Fitting a minibinder to a DUF2922 protein

This site on a DUF2922 domain-containing protein from Lactobacillales poses a mixed chemical problem. Leucine, isoleucine and aromatic side chains lie among charged lysines, beside a strand with backbone groups available for hydrogen bonding. A binder has to cover the greasy surface while compensating polar groups for the water they lose.

Target sequence: MPEYKTTTEKELQLTFEGSDGKTKRLVIAHPEDNLDEATTRAAVKKITDAHLFEKQGINVYDKGQSVNYMTRKREEIWNDKKKDK

Starting binder: SDDDDDIINIGGVGISLKGFSKLQSLASRSKNPKYRKEMKKASKEIYKIARKKQGGDDDDDDDDDDDDRLEKAATNFAEVIAALILNGNFDDD

Computed backbone of the complex, before any changes:
């Protein structure tokens, strides 16, 4: 009897605002749990301070806007590759 | 300040050499070989795209947007750095 799978994936989303006011999001797979405001603000600051990336004169990572956890749940209803024959 | 912050400009996309080098230096100090490997991989992709745009290696059709590929590679590099910082591989205050 096949067991169909439910998976939950958790990610951390860092949202930046570019010097043109447009947003850019970075996504961290498998983040540590319970990251706090101080830790996430420090990480964002290191990225904005590096001035890593510029597009047509726009500093894409000009300042941090937000950091949030995002949880995605996948519920498998059926999957013929898991049939036990 | 007297230090040049060199920006490599590739098709309207600029990458800070100083920022790139600082973040690579942080990654090289990690005791976790996974992050060193991921950083090397991300850096290689950026250089590969830069060489392709300059060297005329692109015999593919026009559907490719090399600026879009470079932006994605820079995004991946930033994600690796953020993961390295957030996993507590160093304390920089």
């Amino acid at each position: 009897m096949p067991e169909y799978k439910t998976t939950t994936e958790k990610e951390l989303q860092l949202t930046f605002e570019g010097s043109d006011g447009k947003t850019k999001r970075l996504v961290i797979a498998h983040p540590e749990d319970n990251l706090d405001e101080a830790t996430t603000r420090a990480a964002v600051k290191k990225i904005t301070d590096a001035h890593l990336f510029e597009k047509q004169g726009i500093n894409v990572y000009d300042k941090g806007q937000s950091v949030n956890y995002m949880t995605r749940k996948r519920e498998e209803i059926w999957n013929d590759k898991k049939k036990d024959k | 300040s007297d230090d040049d912050d060199d920006i490599i400009n590739i098709g309207g996309v600029g990458i800070s050499l100083k920022g790139f080098s600082k973040l690579q230096s942080l990654a090289s100090r990690s005791k976790n070989p996974k992050y060193r490997k991921e950083m090397k991989k991300a850096s290689k992709e950026i250089y590969k795209i830069a060489r392709k745009k300059q060297g005329g290696d692109d015999d593919d059709d026009d559907d490719d947007d090399d600026d879009d590929r470079l932006e994605k590679a820079a995004t991946n590099f930033a994600e690796v750095i953020a993961a390295l910082i957030l996993n507590g591989n160093f304390d920089d205050d």

The 93-residue binder pairs its second strand with the target's backbone and lays its third helix across the site, with help from its first helix. Every structure and change in binding described here is computed, not measured. Each mutant is compared with the parent sequence, meaning the best design so far.

Mutant 1. What does changing asparagine 89 to isoleucine do to the binder's affinity? Result: It lowers the predicted affinity. Asn89 sits in a binder loop with no steady hold on the target, and the mutant cannot be placed reliably, so contacts do not explain the loss.

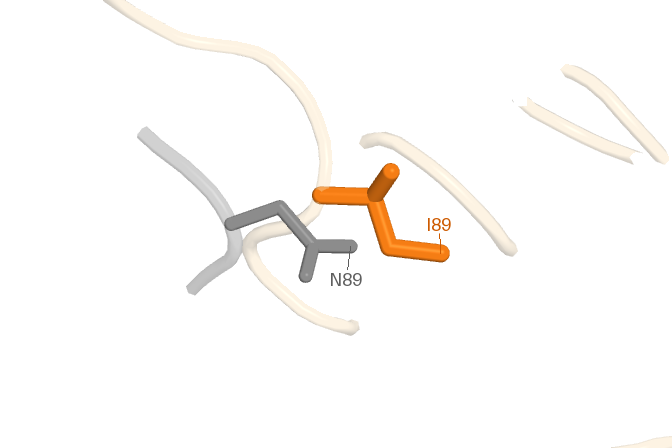
Asparagine 89 to isoleucine, with no target residue near enough to draw; close-ups show old side chains in gray, new ones in orange and target residues in blue. The close-ups each come from a single predicted structure, whose polar contacts are dashed; the text follows the consensus of the predictions, so the two can differ.

Mutant 2. What does alanine 82 to aspartate do to the strength of the complex? Result: It greatly weakens the modelled complex. Ala82, on the binder's third helix, rests against target Ile28. The mutant has no dependable pose, plausibly because it pushes a charge into a tight, nonpolar space.

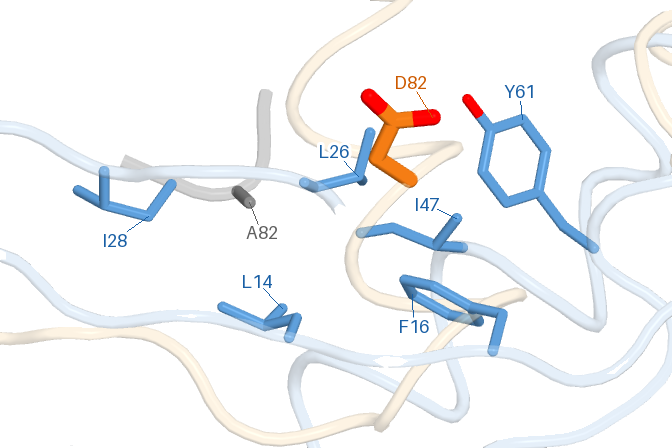
Alanine 82 to aspartate, overlaid on the parent's pose, among target Leu14, Phe16, Leu26, Ile28, Ile47 and Tyr61.

Mutant 3. If the binder carried valine 13 to isoleucine and leucine 86 to lysine, would binding get stronger? Result: No, it is predicted to weaken instead. In the parent, strand residue Val13 grazes target Phe53 and Glu54, while Leu86 on the third helix nestles among target Leu14, Leu35, Thr39, Thr40 and Ala43. The mutant's placement is uncertain. Burying lysine could be costly, but either mutation may contribute.

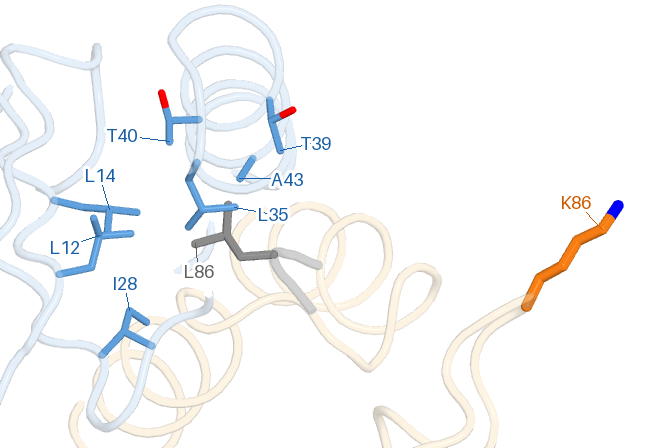
Leucine 86 to lysine, overlaid on the parent's pose, near target Leu14, Leu35, Thr39, Thr40 and Ala43.

Mutant 4. Will alanine 74 to leucine and phenylalanine 77 to leucine let the binder engage more strongly? Result: No, about as strongly, by prediction. On the third helix, Leu74 keeps alanine's contact with target Phe53, while Leu77 gives up target Leu52 and only brushes Phe53. Binder Val13 picks up target Lys55, so gains and losses may cancel.

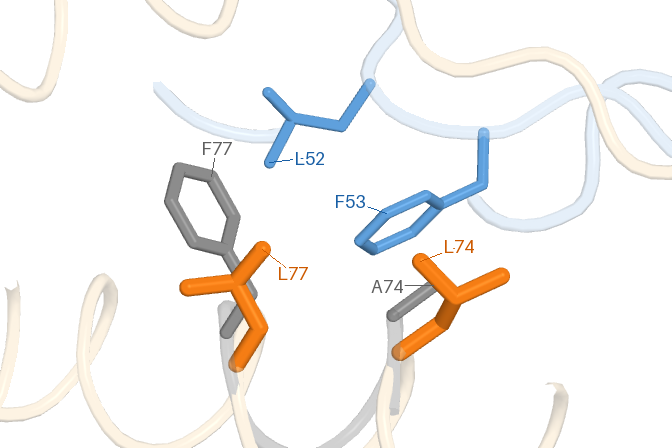
Alanine 74 to leucine and phenylalanine 77 to leucine, beside target Leu52 and Phe53.

Mutant 5. Is the mutant with aspartate 5 to proline and isoleucine 7 to leucine a stronger binder than the parent sequence? Result: No, it is computed to be equivalent. Loop position 5 makes no lasting target contact either way. On the first strand, Ile7 skims target Glu54, and Leu7 skims both Glu54 and His51. These binder positions seem peripheral.

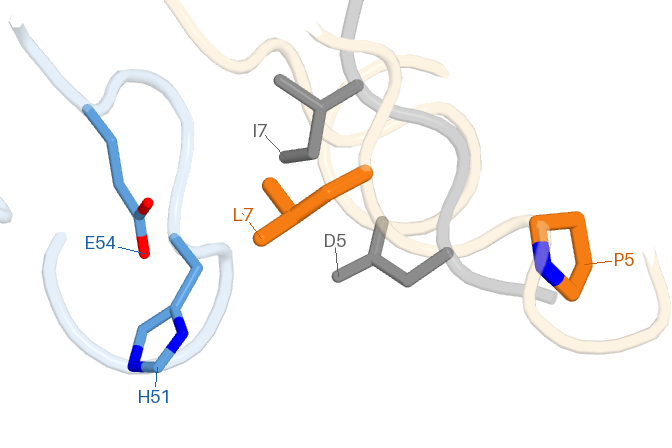
Aspartate 5 to proline and isoleucine 7 to leucine, with target His51 and Glu54.

Mutant 6. What do isoleucine 15 to valine and alanine 82 to lysine do to affinity? Result: Predicted affinity falls sharply. The parent's Ile15, on the second strand, lies against target Phe53, and its Ala82 against target Ile28. No reliable pose emerges for the mutant. A charge at position 82 is again suspect, though trimming Ile15 may also hurt.

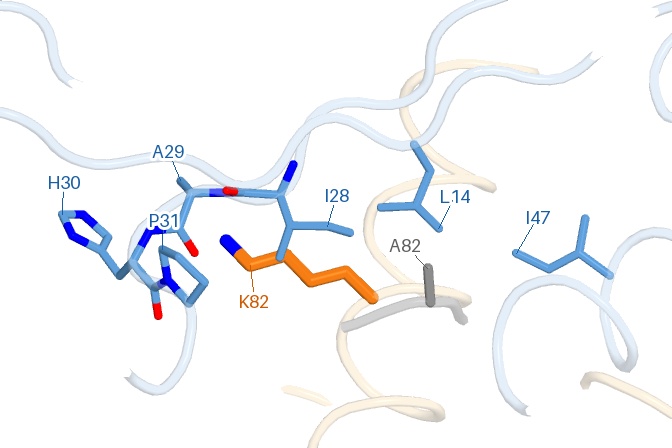
Alanine 82 to lysine, overlaid on the parent's pose, near target Leu14, Ile28 and Ile47.

Mutant 7. What does leucine 86 to phenylalanine do to the strength of the complex? Result: It is predicted to weaken it greatly. Leucine fits the hollow around target Leu14, Leu35 and Ala43, whereas the mutant finds no convincing position. Phenylalanine is also hydrophobic, which suggests that size and shape matter here.

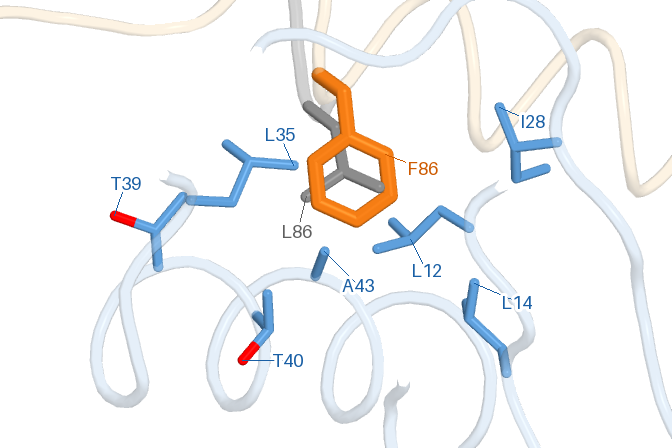
Leucine 86 to phenylalanine, among target Leu14, Leu35, Thr39, Thr40 and Ala43.

Mutant 8. If the binder carried leucine 23 to tryptophan and isoleucine 85 to tryptophan, would binding get stronger? Result: No, modelled binding becomes far weaker. Leu23 on the first helix meets target Ala50 and Leu52, and Ile85 on the third meets target Ala43 and Lys46. The new contacts are uncertain, but either bulky ring might hold the binder away from the target's helix.

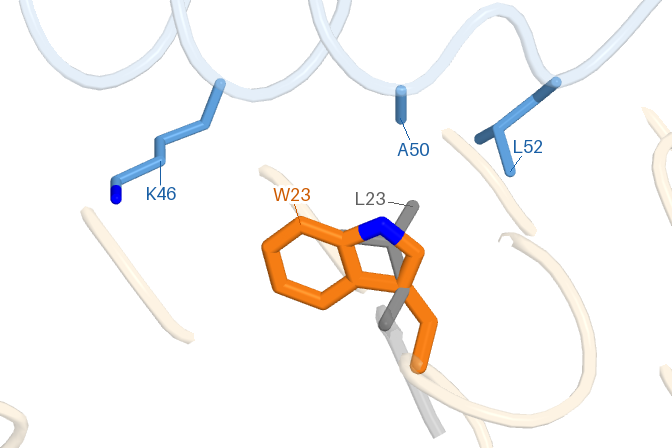
Leucine 23 to tryptophan, beside target Lys46, Ala50 and Leu52.

Mutant 9. Will isoleucine 15 to tyrosine let the binder engage more strongly? Result: No, it is expected to engage less strongly. Isoleucine leans on target Phe53, and with tyrosine the pose becomes doubtful. The larger ring may disturb the backbone pairing on either side.

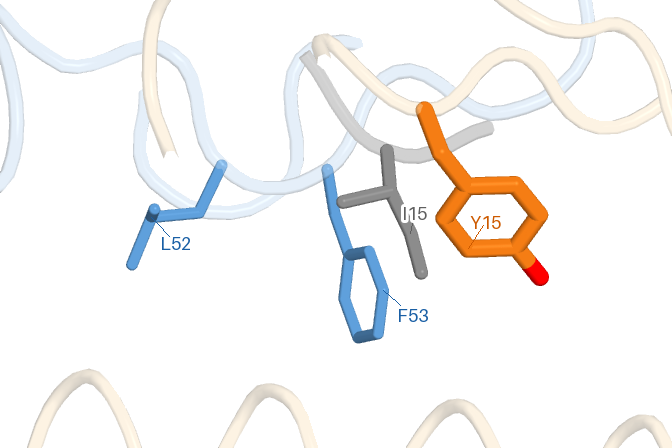
Isoleucine 15 to tyrosine, with target Leu52 and Phe53.

Mutant 10. Does glutamate 71 to asparagine make a stronger binder than the parent sequence? Result: No, a weaker one in the prediction. Glu71, on the third helix, forms salt bridges with target Lys24 and Lys55. The mutant's geometry is unresolved, but a neutral amide cannot form salt bridges, which probably accounts for the loss.

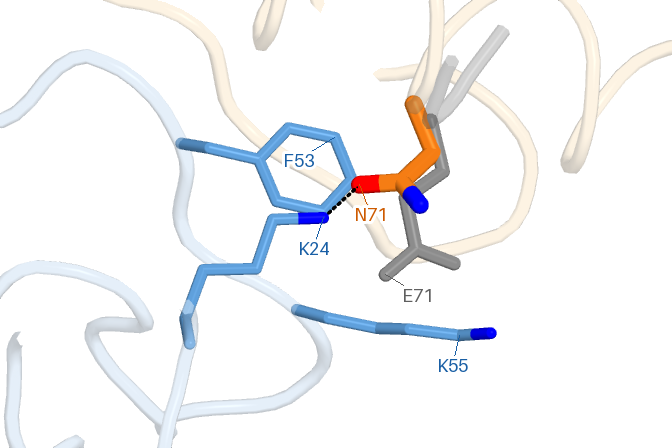
Glutamate 71 to asparagine, near target Lys24, Phe53 and Lys55.

Mutant 11. What does alanine 78 to isoleucine do to affinity? Result: It raises predicted affinity greatly. Ala78, on the third helix, touches target Leu26 and Tyr61. Isoleucine keeps both and reaches target Ile47 and Leu52, apparently filling hydrophobic space that alanine leaves empty. Binder Gly11 gains a hydrogen bond to target Gln56, and binder Ile15 now meets Leu52. Binder Thr75 loses its hold on target Lys24, and binder Glu79 its hydrogen bond to the backbone of target Val27. This mutant becomes the parent sequence.

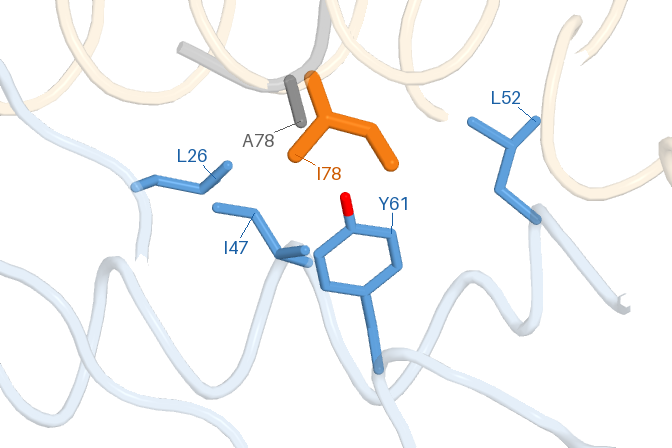
Alanine 78 to isoleucine, among target Leu26, Ile47, Leu52 and Tyr61.

Mutant 12. What does asparagine 89 to isoleucine do to the strength of this new complex? Result: It weakens it in the model. Neither side chain holds steady contact with the target. Binder Leu86 trades target Thr39 for Leu12, and binder Asp92 loses its salt bridge to target Lys46, so the effect may be indirect.

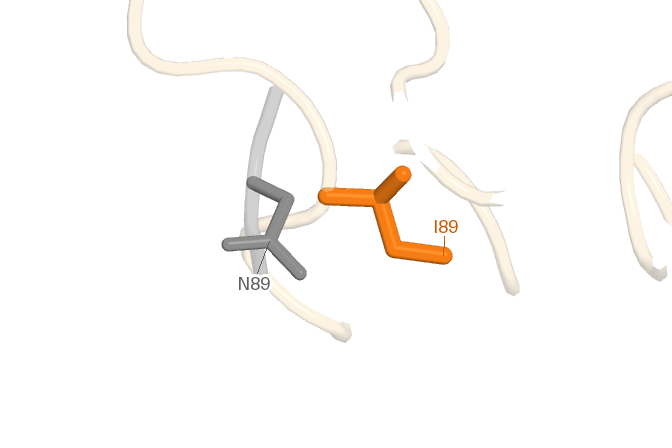
Asparagine 89 to isoleucine, with no target residue within drawing range.

Mutant 13. If the binder carried valine 13 to isoleucine alone, would binding get stronger? Result: No, predicted binding weakens. Val13 now rests on target Phe53, and isoleucine keeps that contact while adding target Lys55. The contacts offer no explanation for the decline.

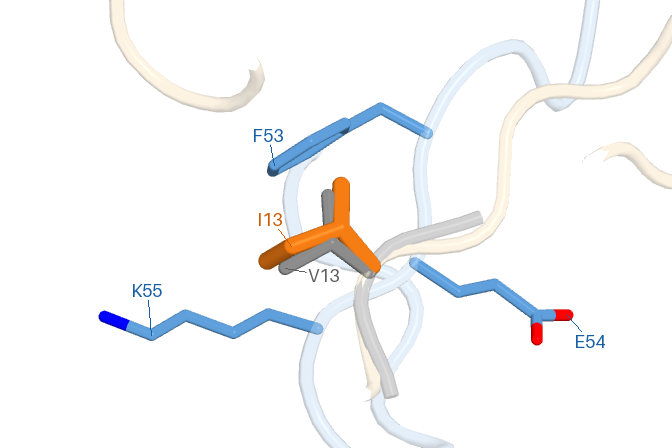
Valine 13 to isoleucine, beside target Phe53, Glu54 and Lys55.

Mutant 14. Will valine 13 to isoleucine with phenylalanine 90 to lysine let the binder engage more strongly? Result: No, far less strongly, as modelled. Position 13 stays on target Phe53, and loop position 90 has no stable target contact before or after. The binder's Gly11 hydrogen bond and Asp92 salt bridge disappear, and its own Leu26 leaves target Lys46. Comparison with mutant 13 suggests that Lys90 adds harm, perhaps by unsettling the binder's fold.

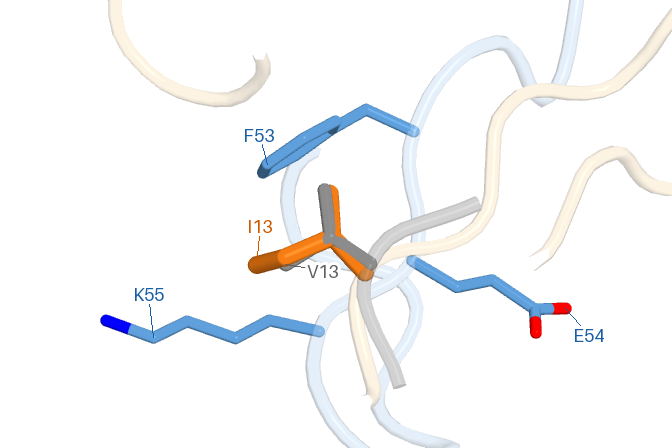
Valine 13 to isoleucine in the double mutant, with target Phe53, Glu54 and Lys55.

Mutant 15. Is the mutant with alanine 83 to lysine and asparagine 87 to alanine a stronger binder than the parent sequence? Result: Yes, it is predicted to be stronger. On the third helix, Lys83 settles against target Ile28, which alanine only grazes in the parent. Ala87 loses asparagine's hydrogen bond to the backbone of target Glu32, and the binder's Asp92 salt bridge goes too. Lysine's long hydrocarbon stem may supply useful packing, but neither mutation is tested alone. Both pass into the parent sequence.

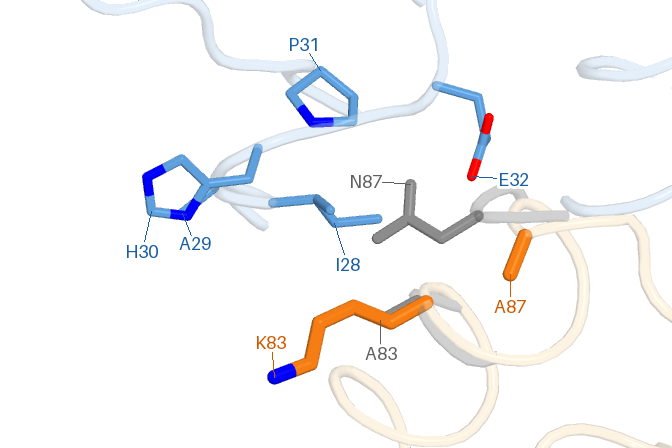
Alanine 83 to lysine and asparagine 87 to alanine, along target Ile28 through Glu32.

Mutant 16. What do valine 13 to isoleucine and glutamate 79 to lysine do to affinity? Result: Nothing meaningful; predicted affinity holds steady. Ile13 adds target Lys55 to its Phe53 contact. On the third helix, Glu79 lies against target Leu26, whereas Lys79 only brushes target Val27 and Ile28. The effects may offset each other, and neither mutation is kept.

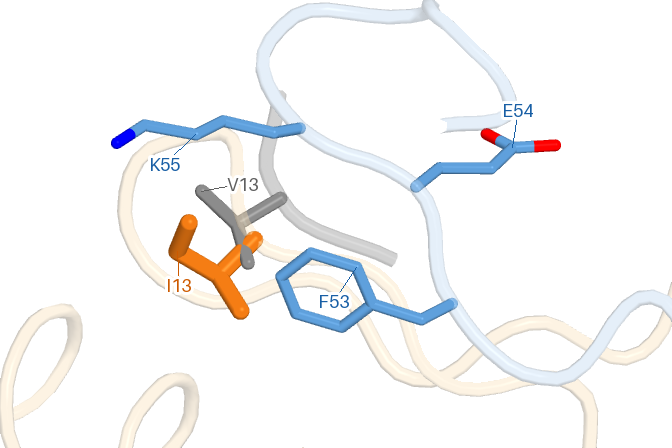
Valine 13 to isoleucine, next to target Phe53, Glu54 and Lys55.

The best design is mutant 15, which carries alanine 78 to isoleucine, alanine 83 to lysine and asparagine 87 to alanine. Its interface is modelled with confidence, and its predicted binding is far stronger than that of the starting binder.

Final sequence: SDDDDDIINIGGVGISLKGFSKLQSLASRSKNPKYRKEMKKASKEIYKIARKKQGGDDDDDDDDDDDDRLEKAATNFIEVIAKLILAGNFDDD

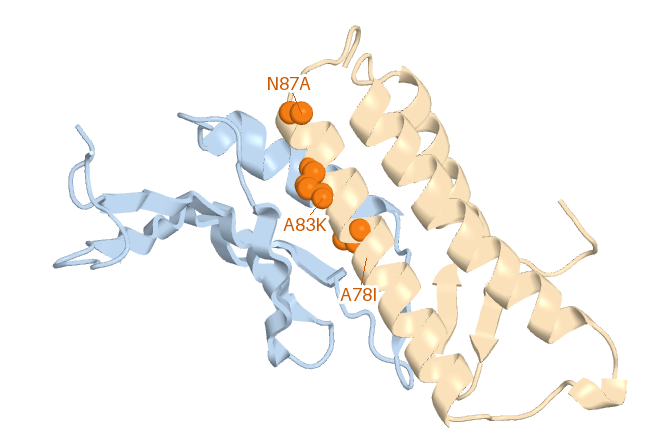
The final complex, with the target in pale blue, the binder in pale orange and the mutated side chains as orange spheres.

For this target, the predictions favor closely fitted hydrophobic side chains beside a paired strand. Binder Gly12, Gly14 and Ser16 hydrogen-bond to the backbone of target Gln56, Glu54 and Leu52. The clearest gain comes from isoleucine at binder position 78, reaching target Leu26, Ile47, Leu52 and Tyr61. Elsewhere on the binder, the predictions favor a small alanine at 82, leucine at 86, valine at 13, isoleucine at 15, glutamate at 71 facing target Lys55, and Lys83 together with Ala87. They argue against charge at 82, aromatic replacements at 15 or 86, and paired tryptophans at 23 and 85. They also favor keeping binder Asn89 and Phe90, even though neither holds the target directly.